Redesigning a nanobody against holo-[acyl-carrier-protein] synthase, one mutant at a time

The target is holo-[acyl-carrier-protein] synthase, from bacteria, and the binder is a nanobody.

Target sequence: MIHGIGIDMVAVSRMRDNIDQYGNNFASKILNDHELKEYESVSSPAHYLAKHFAAKEALTKALGTGFRDGISLKNISIHHETSGQPRIVCDGKTREIMSSIGIVSCHLSLSDEKDYAYACVVLEKTHAAGH

Starting nanobody: QVQLQESGGGLVQAGGSLRLSCAASGSTSLIYAVGWYRQAPGKEREQVAGITRDGRTNYADSVKGRFTISRDNDTVYLQMNSLKPEDTAVYYCAADHLGGLFSEDFVDYWGQGTQVTVSS

Modelled complex:
Amino acid sequence: MIHGIGIDMVAVSRMRDNIDQYGNNFASKILNDHELKEYESVSSPAHYLAKHFAAKEALTKALGTGFRDGISLKNISIHHETSGQPRIVCDGKTREIMSSIGIVSCHLSLSDEKDYAYACVVLEKTHAAGH
Amino acid sequence: QVQLQESGGGLVQAGGSLRLSCAASGSTSLIYAVGWYRQAPGKEREQVAGITRDGRTNYADSVKGRFTISRDNDTVYLQMNSLKPEDTAVYYCAADHLGGLFSEDFVDYWGQGTQVTVSS
Repeated sequence: MIHGIGIDMVAVSRMRDNIDQYGNNFASKILNDHELKEYESVSSPAHYLAKHFAAKEALTKALGTGFRDGISLKNISIHHETSGQPRIVCDGKTREIMSSIGIVSCHLSLSDEKDYAYACVVLEKTHAAGH
Repeated sequence: QVQLQESGGGLVQAGGSLRLSCAASGSTSLIYAVGWYRQAPGKEREQVAGITRDGRTNYADSVKGRFTISRDNDTVYLQMNSLKPEDTAVYYCAADHLGGLFSEDFVDYWGQGTQVTVSS
């Protein structure tokens, strides 16, 4: 049963310009410590930030909450499977909220072009029991 | 390197209106969102309204329909109508690079605040 769908698009130049002016202080506002370690070795820091921010925004849209009530950029992580497939991992207050509304699956698709990053999130919840 | 200066606060009777202004100066080209937070005595600071560079707005439920945020170049306005005693607070201008004025964690720059007092 689909709980919600979220989509987001982020301009890569917006990320690049902020990186150029503020460096890792800017990146650390989007990325948690785990993601920051990956970030330091990627070939395109601006595309990495744009994809991660788009994914986190798309998740909050699929939830219908935005970044409220303790849902933050820091308690959402984007990980990659051995296959390279991206996935969202939530902890802290975000995990608590998702559990309280019955979310059992989170699907993520990422894509990017020269100028934009795109993310789509689909959240599934358990079918209600008959009692 | 960004400075936010609020103006327009003051004393007003319940049911009245005020218009707050926030002028941004300095290196403002990378600011994506500007908005307002408020803090009443003894309470936590709360988000009131925000506007992004592309014109998207958001409002706290407590002010929807009464407050309107708008932008003219580097100045952001908060029109506050039908004011209630519970709107009494210090109002802070806030700005960020990400456009997520939903939480103080996003705020990169704060103004010094302006007092709004609504008398019954």

Every structure and every outcome below was computed, and no experiment has yet checked any of them. Residues are numbered sequentially along each chain, not by an antibody scheme.

The first mutant carried two substitutions in the third CDR loop of the starting design: isoleucine in place of Leu98 and glutamate in place of Asp108. Together they appeared, by prediction, to impair binding to the target. Leu98 had packed on the target's Phe26, Ile30 and Phe53, while its backbone hydrogen-bonded to the target's Arg14. Asp108 had formed a salt bridge with the target's Lys29. The model could not place either new side chain reliably, so the pair alone did not show which change mattered. The starting design remained the incumbent.

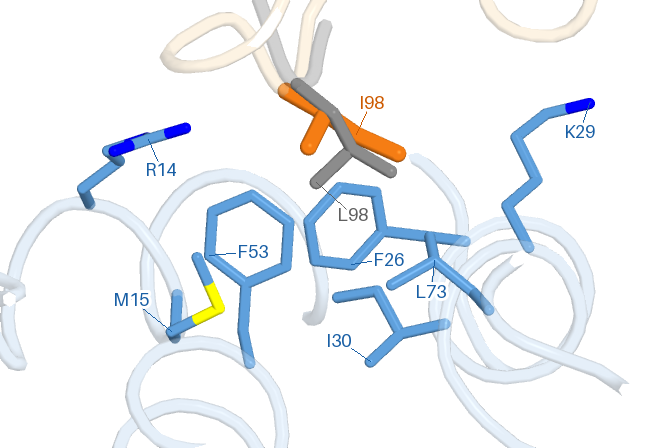
Isoleucine (orange) in place of the binder's Leu98 (gray), with the target's Arg14, Met15, Phe26, Lys29, Ile30, Phe53 and Leu73 in blue. In every panel, a dashed line is a polar contact in that particular model; the text follows the consensus of the predictions, so the two can differ.

The next mutant kept only glutamate in place of Asp108. The predicted verdict on binding was again that it worsened, so this substitution was unfavorable by itself. Glutamate has the same negative charge as aspartate but is one carbon longer. Charge alone therefore seems not to be enough opposite the target's Lys29, and the extra length may be what fits poorly. With no dependable placement for Glu108, that remains an inference. The incumbent was unchanged.

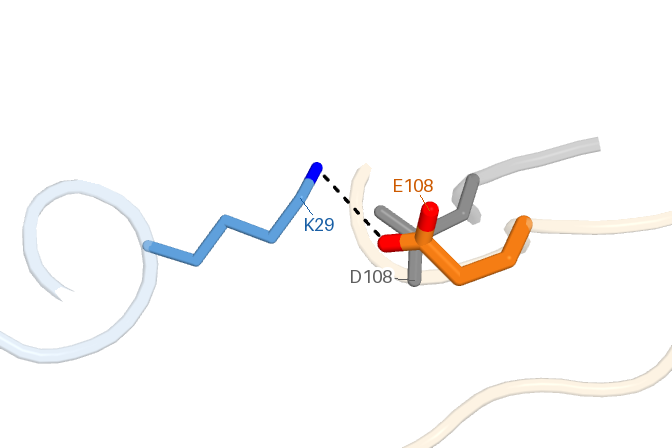
Glutamate in place of the binder's Asp108, with the target's Lys29.

Another mutant combined phenylalanine in place of Tyr59, in the second CDR loop, with tryptophan in place of Phe102, in the third. Its interface was predicted to be about equal to that of the incumbent. Residue 59 had no steady contact with the target before or after. Phe102 had packed on the target's Phe67, and Trp102 kept that contact while also reaching the target's Glu57. A larger aromatic surface probably added little here. Neither substitution was carried forward.

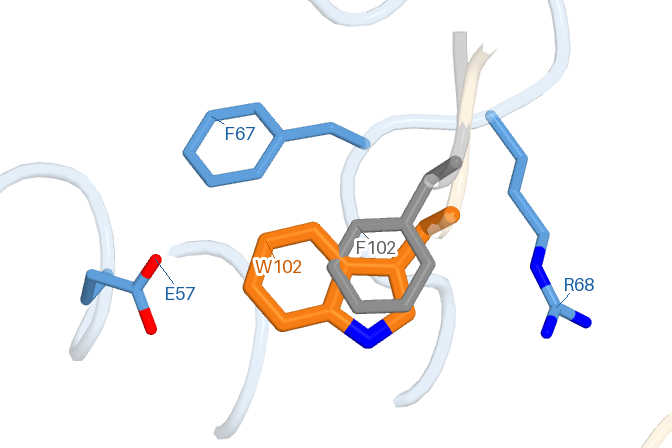
Tryptophan in place of the binder's Phe102, with the target's Glu57, Phe67 and Arg68.

Next came serine in place of Leu30, in the first CDR loop, together with lysine in place of His97, in the third. With both, the binder was predicted to hold the target less tightly. Leu30 had lain against the target's Asp17, Asn18, Gln21 and Tyr22, and His97 had packed on Tyr22 and hydrogen-bonded to Asn18. Serine offers much less nonpolar surface than leucine, which may have hurt, but the model gave no trustworthy position for either replacement and the two effects could not be separated. The incumbent stood.

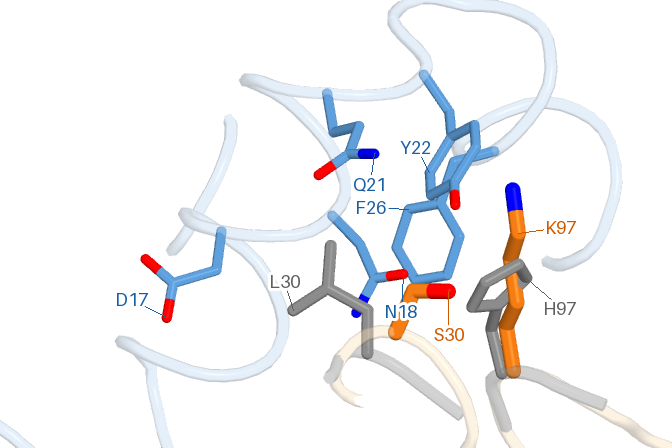
Lysine in place of the binder's His97 and serine in place of its Leu30, laid onto the earlier design's pose, with the target's Asp17, Asn18, Gln21, Tyr22 and Phe26.

The following mutant had aspartate in place of Ser27, in the first CDR loop, and isoleucine in place of Gly100, in the third. The predicted call: better. Residue 27 made only marginal contact with the target in either form, touching Gln21. Gly100 had made no steady contact, whereas Ile100 packed on the target's Phe53, Phe67 and Leu73. Phe106 of the binder lost its packing on Phe67 in the process. New nonpolar contact from Ile100 is a likely reason for the gain, though the pair was never split. Both substitutions were carried forward, and this mutant became the incumbent.

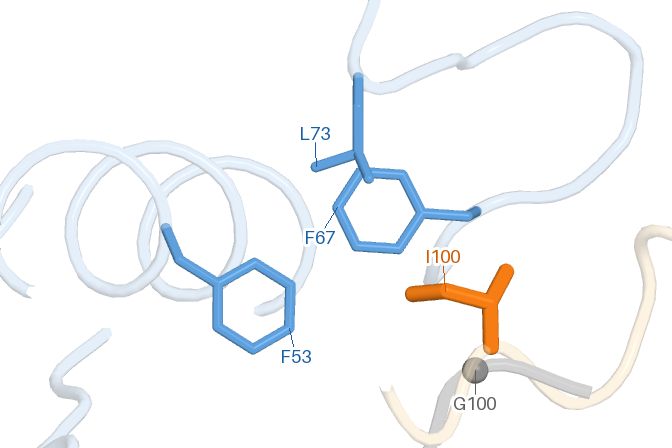
Isoleucine in place of the binder's Gly100, with the target's Phe53, Phe67 and Leu73.

On this new background, lysine in place of His97 was tried alone. The mutant was predicted to show weaker binding than the incumbent. His97 now packed on the target's Tyr22 and Phe26, two aromatic residues. Lysine brings a positive charge and no ring, which probably suits that surface less well, although its new position was not resolved with any confidence. His97 was kept.

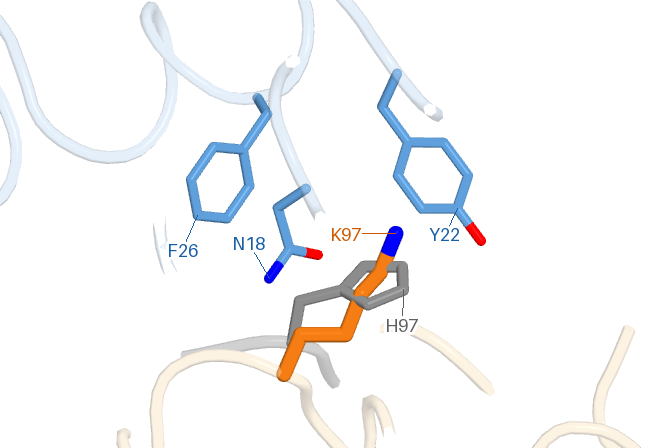
Lysine in place of the binder's His97, with the target's Asn18, Tyr22 and Phe26.

Attention moved to the far end of the third CDR loop, with tyrosine in place of Phe106. This substitution appeared, by prediction, to improve binding to the target. Phe106 had packed on the target's Lys29 and Leu73. Tyr106 gave up the contact with Lys29 but still packed on Leu73, and its side chain hydrogen-bonded to that residue's backbone. Tyrosine keeps the aromatic ring and adds a polar hydroxyl, so the new hydrogen bond is a plausible source of the gain. Tyr106 was carried forward in the new incumbent.

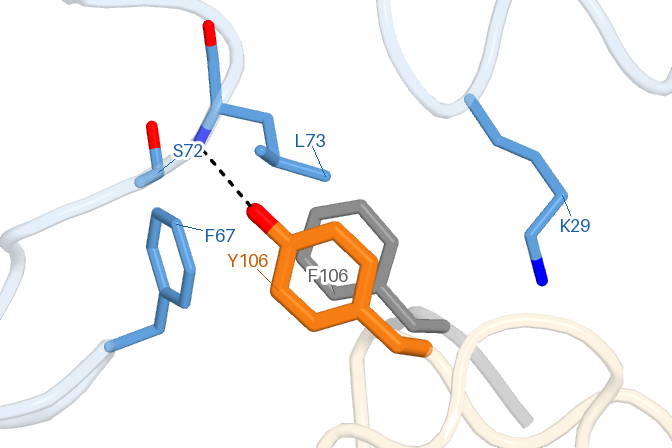
Tyrosine in place of the binder's Phe106, with the target's Lys29, Phe67, Ser72 and Leu73.

Residue 102 was then revisited, with glutamate in place of Phe102. Predicted binding improved. By this stage Phe102 packed on the target's Arg68. Glu102 kept that contact, and its side chain also hydrogen-bonded to the backbone of the target's Phe67. Elsewhere, the binder's Asp27 gained a hydrogen bond to the target's Gln21. A negative side chain beside a positively charged arginine is a sensible match, and probably a better one than a further aromatic ring. Glu102 was carried forward, giving another new incumbent.

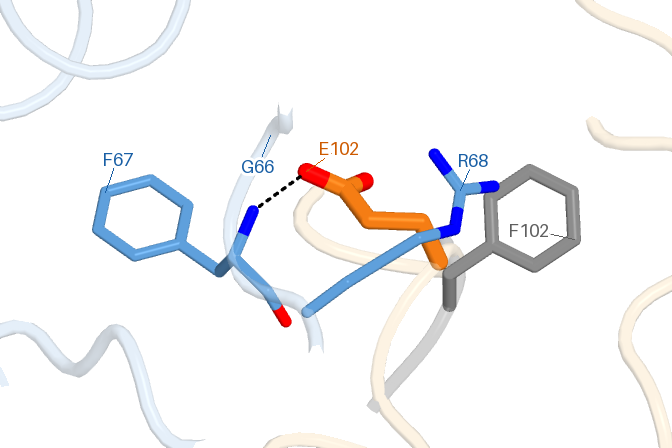
Glutamate in place of the binder's Phe102, with the target's Gly66, Phe67 and Arg68.

The next mutant paired isoleucine in place of Leu98 with arginine in place of Ser103, both in the third CDR loop. Its interface was predicted to be worse than the incumbent's. Ile98 kept the backbone hydrogen bond to the target's Arg14 but lost packing on Ile30. Arg103 seemed to gain, packing on the target's Phe67 and hydrogen-bonding to the backbone of Ile71, where Ser103 had made only slight contact. Meanwhile the binder's Leu30 lost its contact with Tyr22. The new contacts evidently did not compensate, but the pair does not reveal which substitution was at fault. Neither was kept.

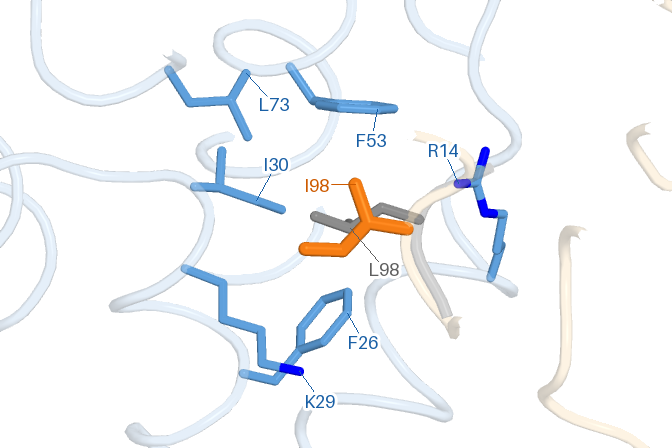
Isoleucine in place of the binder's Leu98, with the target's Arg14, Phe26, Lys29, Ile30, Phe53 and Leu73.

A single substitution followed at the same serine: isoleucine in place of Ser103. With it, the binder was predicted to bind the target less tightly. Ile103 did pack on the target's Phe67, but neighboring residues paid for it. Glu102 lost its hydrogen bond to the backbone of Phe67, Tyr106 lost its own to the backbone of Leu73, and Leu98 no longer packed on Lys29, though Tyr106 now did. The bulkier side chain probably disturbed contacts worth more than the one it made. Ser103 stayed.

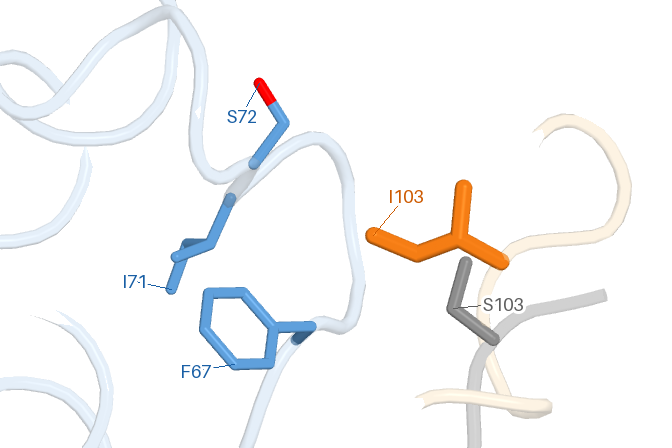
Isoleucine in place of the binder's Ser103, with the target's Phe67, Ile71 and Ser72.

Another mutant joined valine in place of Leu30 with methionine in place of Leu98. Predicted call: far worse. Val30 still packed on the target's Gln21 and Tyr22 but no longer reached Asp17 and Asn18, as might be expected of a smaller side chain. Met98 retained every listed contact of Leu98. The contacts therefore do not account for so large a predicted loss, and the two substitutions were not separated. The incumbent was unchanged.

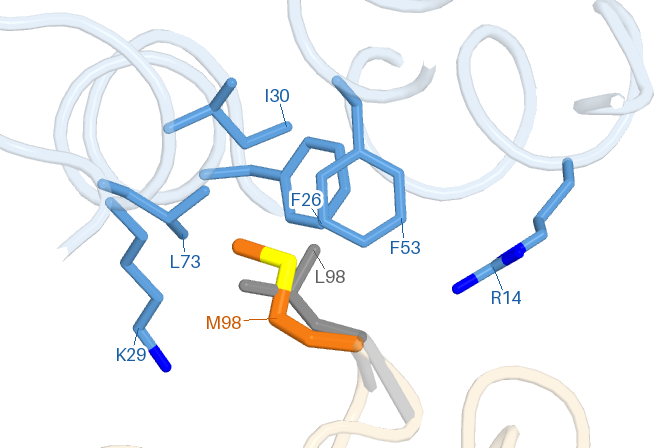
Methionine in place of the binder's Leu98, with the target's Arg14, Phe26, Lys29, Ile30, Phe53 and Leu73.

Then came lysine in place of Leu98 together with phenylalanine in place of Tyr106, the latter restoring the starting residue. This mutant was predicted to show far weaker binding than the incumbent. Lysine puts a positive charge into a mainly nonpolar patch that also contains the target's Lys29, a likely liability. Phe106 cannot make the side-chain hydrogen bond that Tyr106 made to the backbone of Leu73. Neither side chain was placed convincingly, and the shares of the loss remain unknown. Both substitutions were dropped.

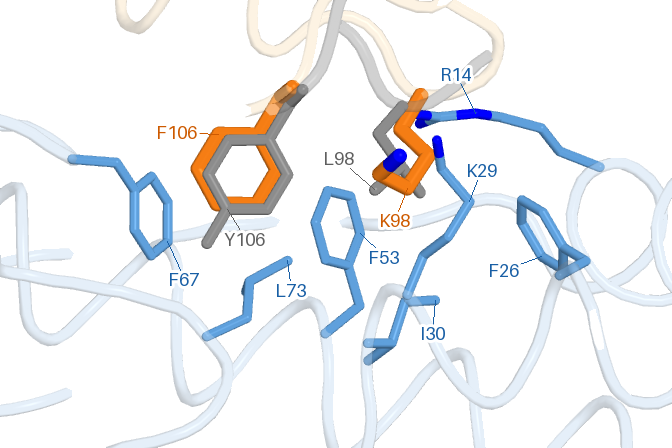
Lysine in place of the binder's Leu98 and phenylalanine in place of its Tyr106, laid onto the earlier design's pose, with the target's Arg14, Phe26, Lys29, Ile30, Phe53, Phe67 and Leu73.

The next pair was glycine in place of Tyr32, in the first CDR loop, and phenylalanine in place of Leu98. Together they appeared, by prediction, to impair binding severely. Tyr32 had packed on the target's Arg14, and glycine has no side chain with which to do so. Phe98 is nonpolar like leucine but bulkier, and may not have fitted. The model left both positions uncertain, so the blame cannot be divided. The incumbent remained.

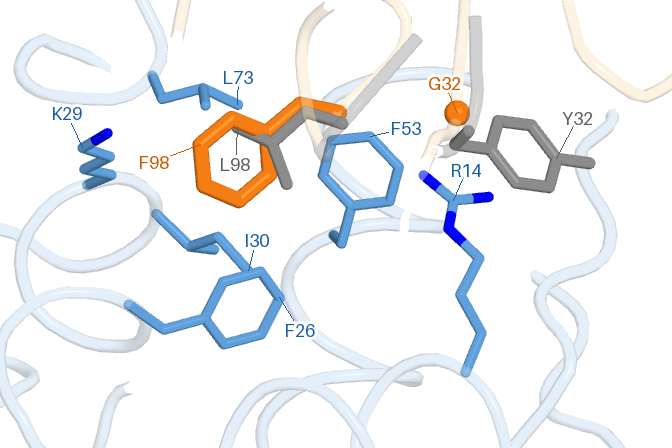
Phenylalanine in place of the binder's Leu98 and glycine in place of its Tyr32, with the target's Arg14, Phe26, Lys29, Ile30, Phe53 and Leu73.

Phenylalanine in place of Tyr32 was next combined with leucine in place of Asp108. Predicted binding worsened greatly. Leucine has no charge, so it could not keep the salt bridge to the target's Lys29, which is a reasonable explanation for at least part of the loss. Phe32 differs from tyrosine only by the missing hydroxyl, and its own effect could not be read from this pair. Tyr32 and Asp108 were retained.

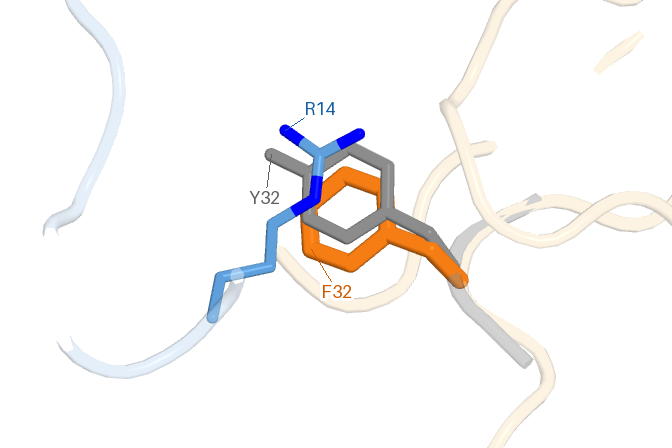
Phenylalanine in place of the binder's Tyr32, laid onto the earlier design's pose, with the target's Arg14.

Residue 108 was also tested alone, with tyrosine in place of Asp108. The predicted interface was far worse than the incumbent's. Tyrosine is large and uncharged, so here too the salt bridge to the target's Lys29 could not be maintained, and the model found no settled position for the new ring. Asp108 stayed.

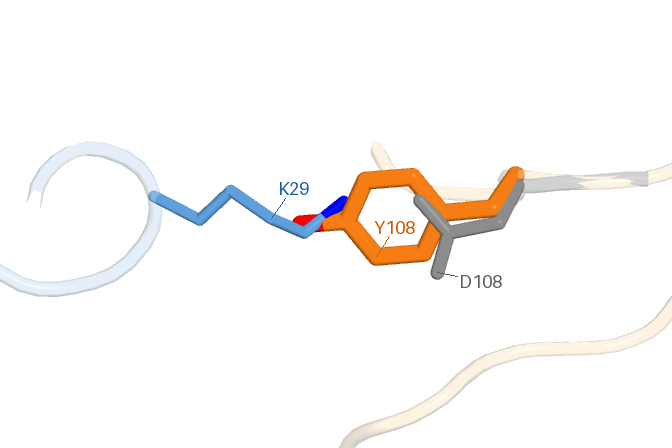
Tyrosine in place of the binder's Asp108, laid onto the earlier design's pose, with the target's Lys29.

One more mutant had glutamate in place of Leu30. With it, the binder was predicted to bind the target less tightly. Glu30 still packed on the target's Asp17, Asn18 and Tyr22 but lost Gln21, and it set a negative charge close to the negative Asp17. The binder's Asp27 also lost its hydrogen bond to Gln21. Repulsion between like charges is a likely contributor. Leu30 was kept.

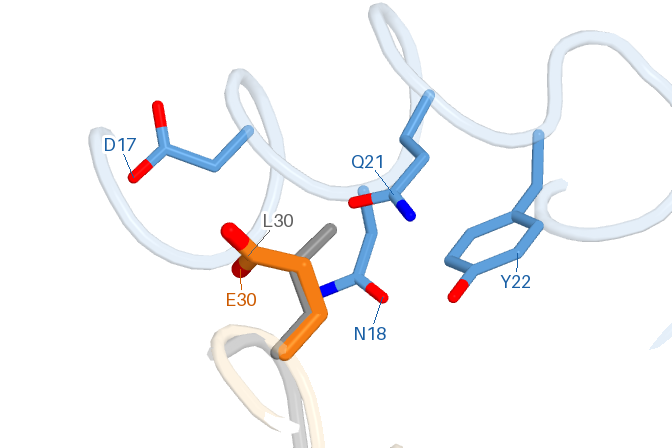
Glutamate in place of the binder's Leu30, with the target's Asp17, Asn18, Gln21 and Tyr22.

The overall best was therefore the mutant carrying Asp27, Ile100, Glu102 and Tyr106, which was predicted to bind far better than the starting design.

Final nanobody: QVQLQESGGGLVQAGGSLRLSCAASGDTSLIYAVGWYRQAPGKEREQVAGITRDGRTNYADSVKGRFTISRDNDTVYLQMNSLKPEDTAVYYCAADHLGILESEDYVDYWGQGTQVTVSS

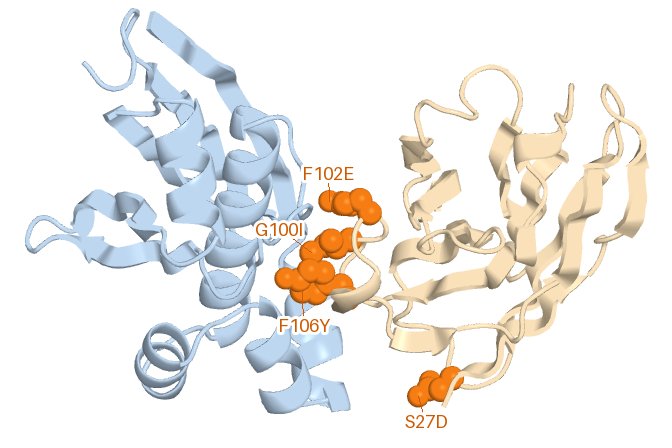
The whole final complex, with the target in pale blue, the binder in pale orange and the side chains that differ from the start as orange spheres.

Taken together, the predictions favor a binder that meets this target with a nonpolar core and well-placed polar groups around it. Leucine at position 98 sits at the center, against the target's Phe26, Lys29, Ile30 and Phe53. Isoleucine, methionine, lysine and phenylalanine all accompanied losses there, though always alongside another substitution. Isoleucine at 100 probably extends this core toward Phe67 and Leu73, with the caveat that it arrived together with Asp27.

Position 108 calls for a short, negatively charged side chain opposite the target's Lys29: glutamate and tyrosine each did worse alone, and leucine did worse in a pair. Position 102 favors glutamate beside Arg68, and position 106 favors tyrosine, whose ring and hydroxyl both find use at Leu73. Position 30 favors a nonpolar leucine, and a negative charge near Asp17 is best avoided. Position 97 favors histidine over lysine beside Tyr22. Tyrosine at 32, against Arg14, looks worth keeping, but its replacements were tested only in pairs. Finally, bulk at position 103 is best avoided: isoleucine there gained a contact and cost its neighbors theirs, a reminder to judge a substitution by the whole interface.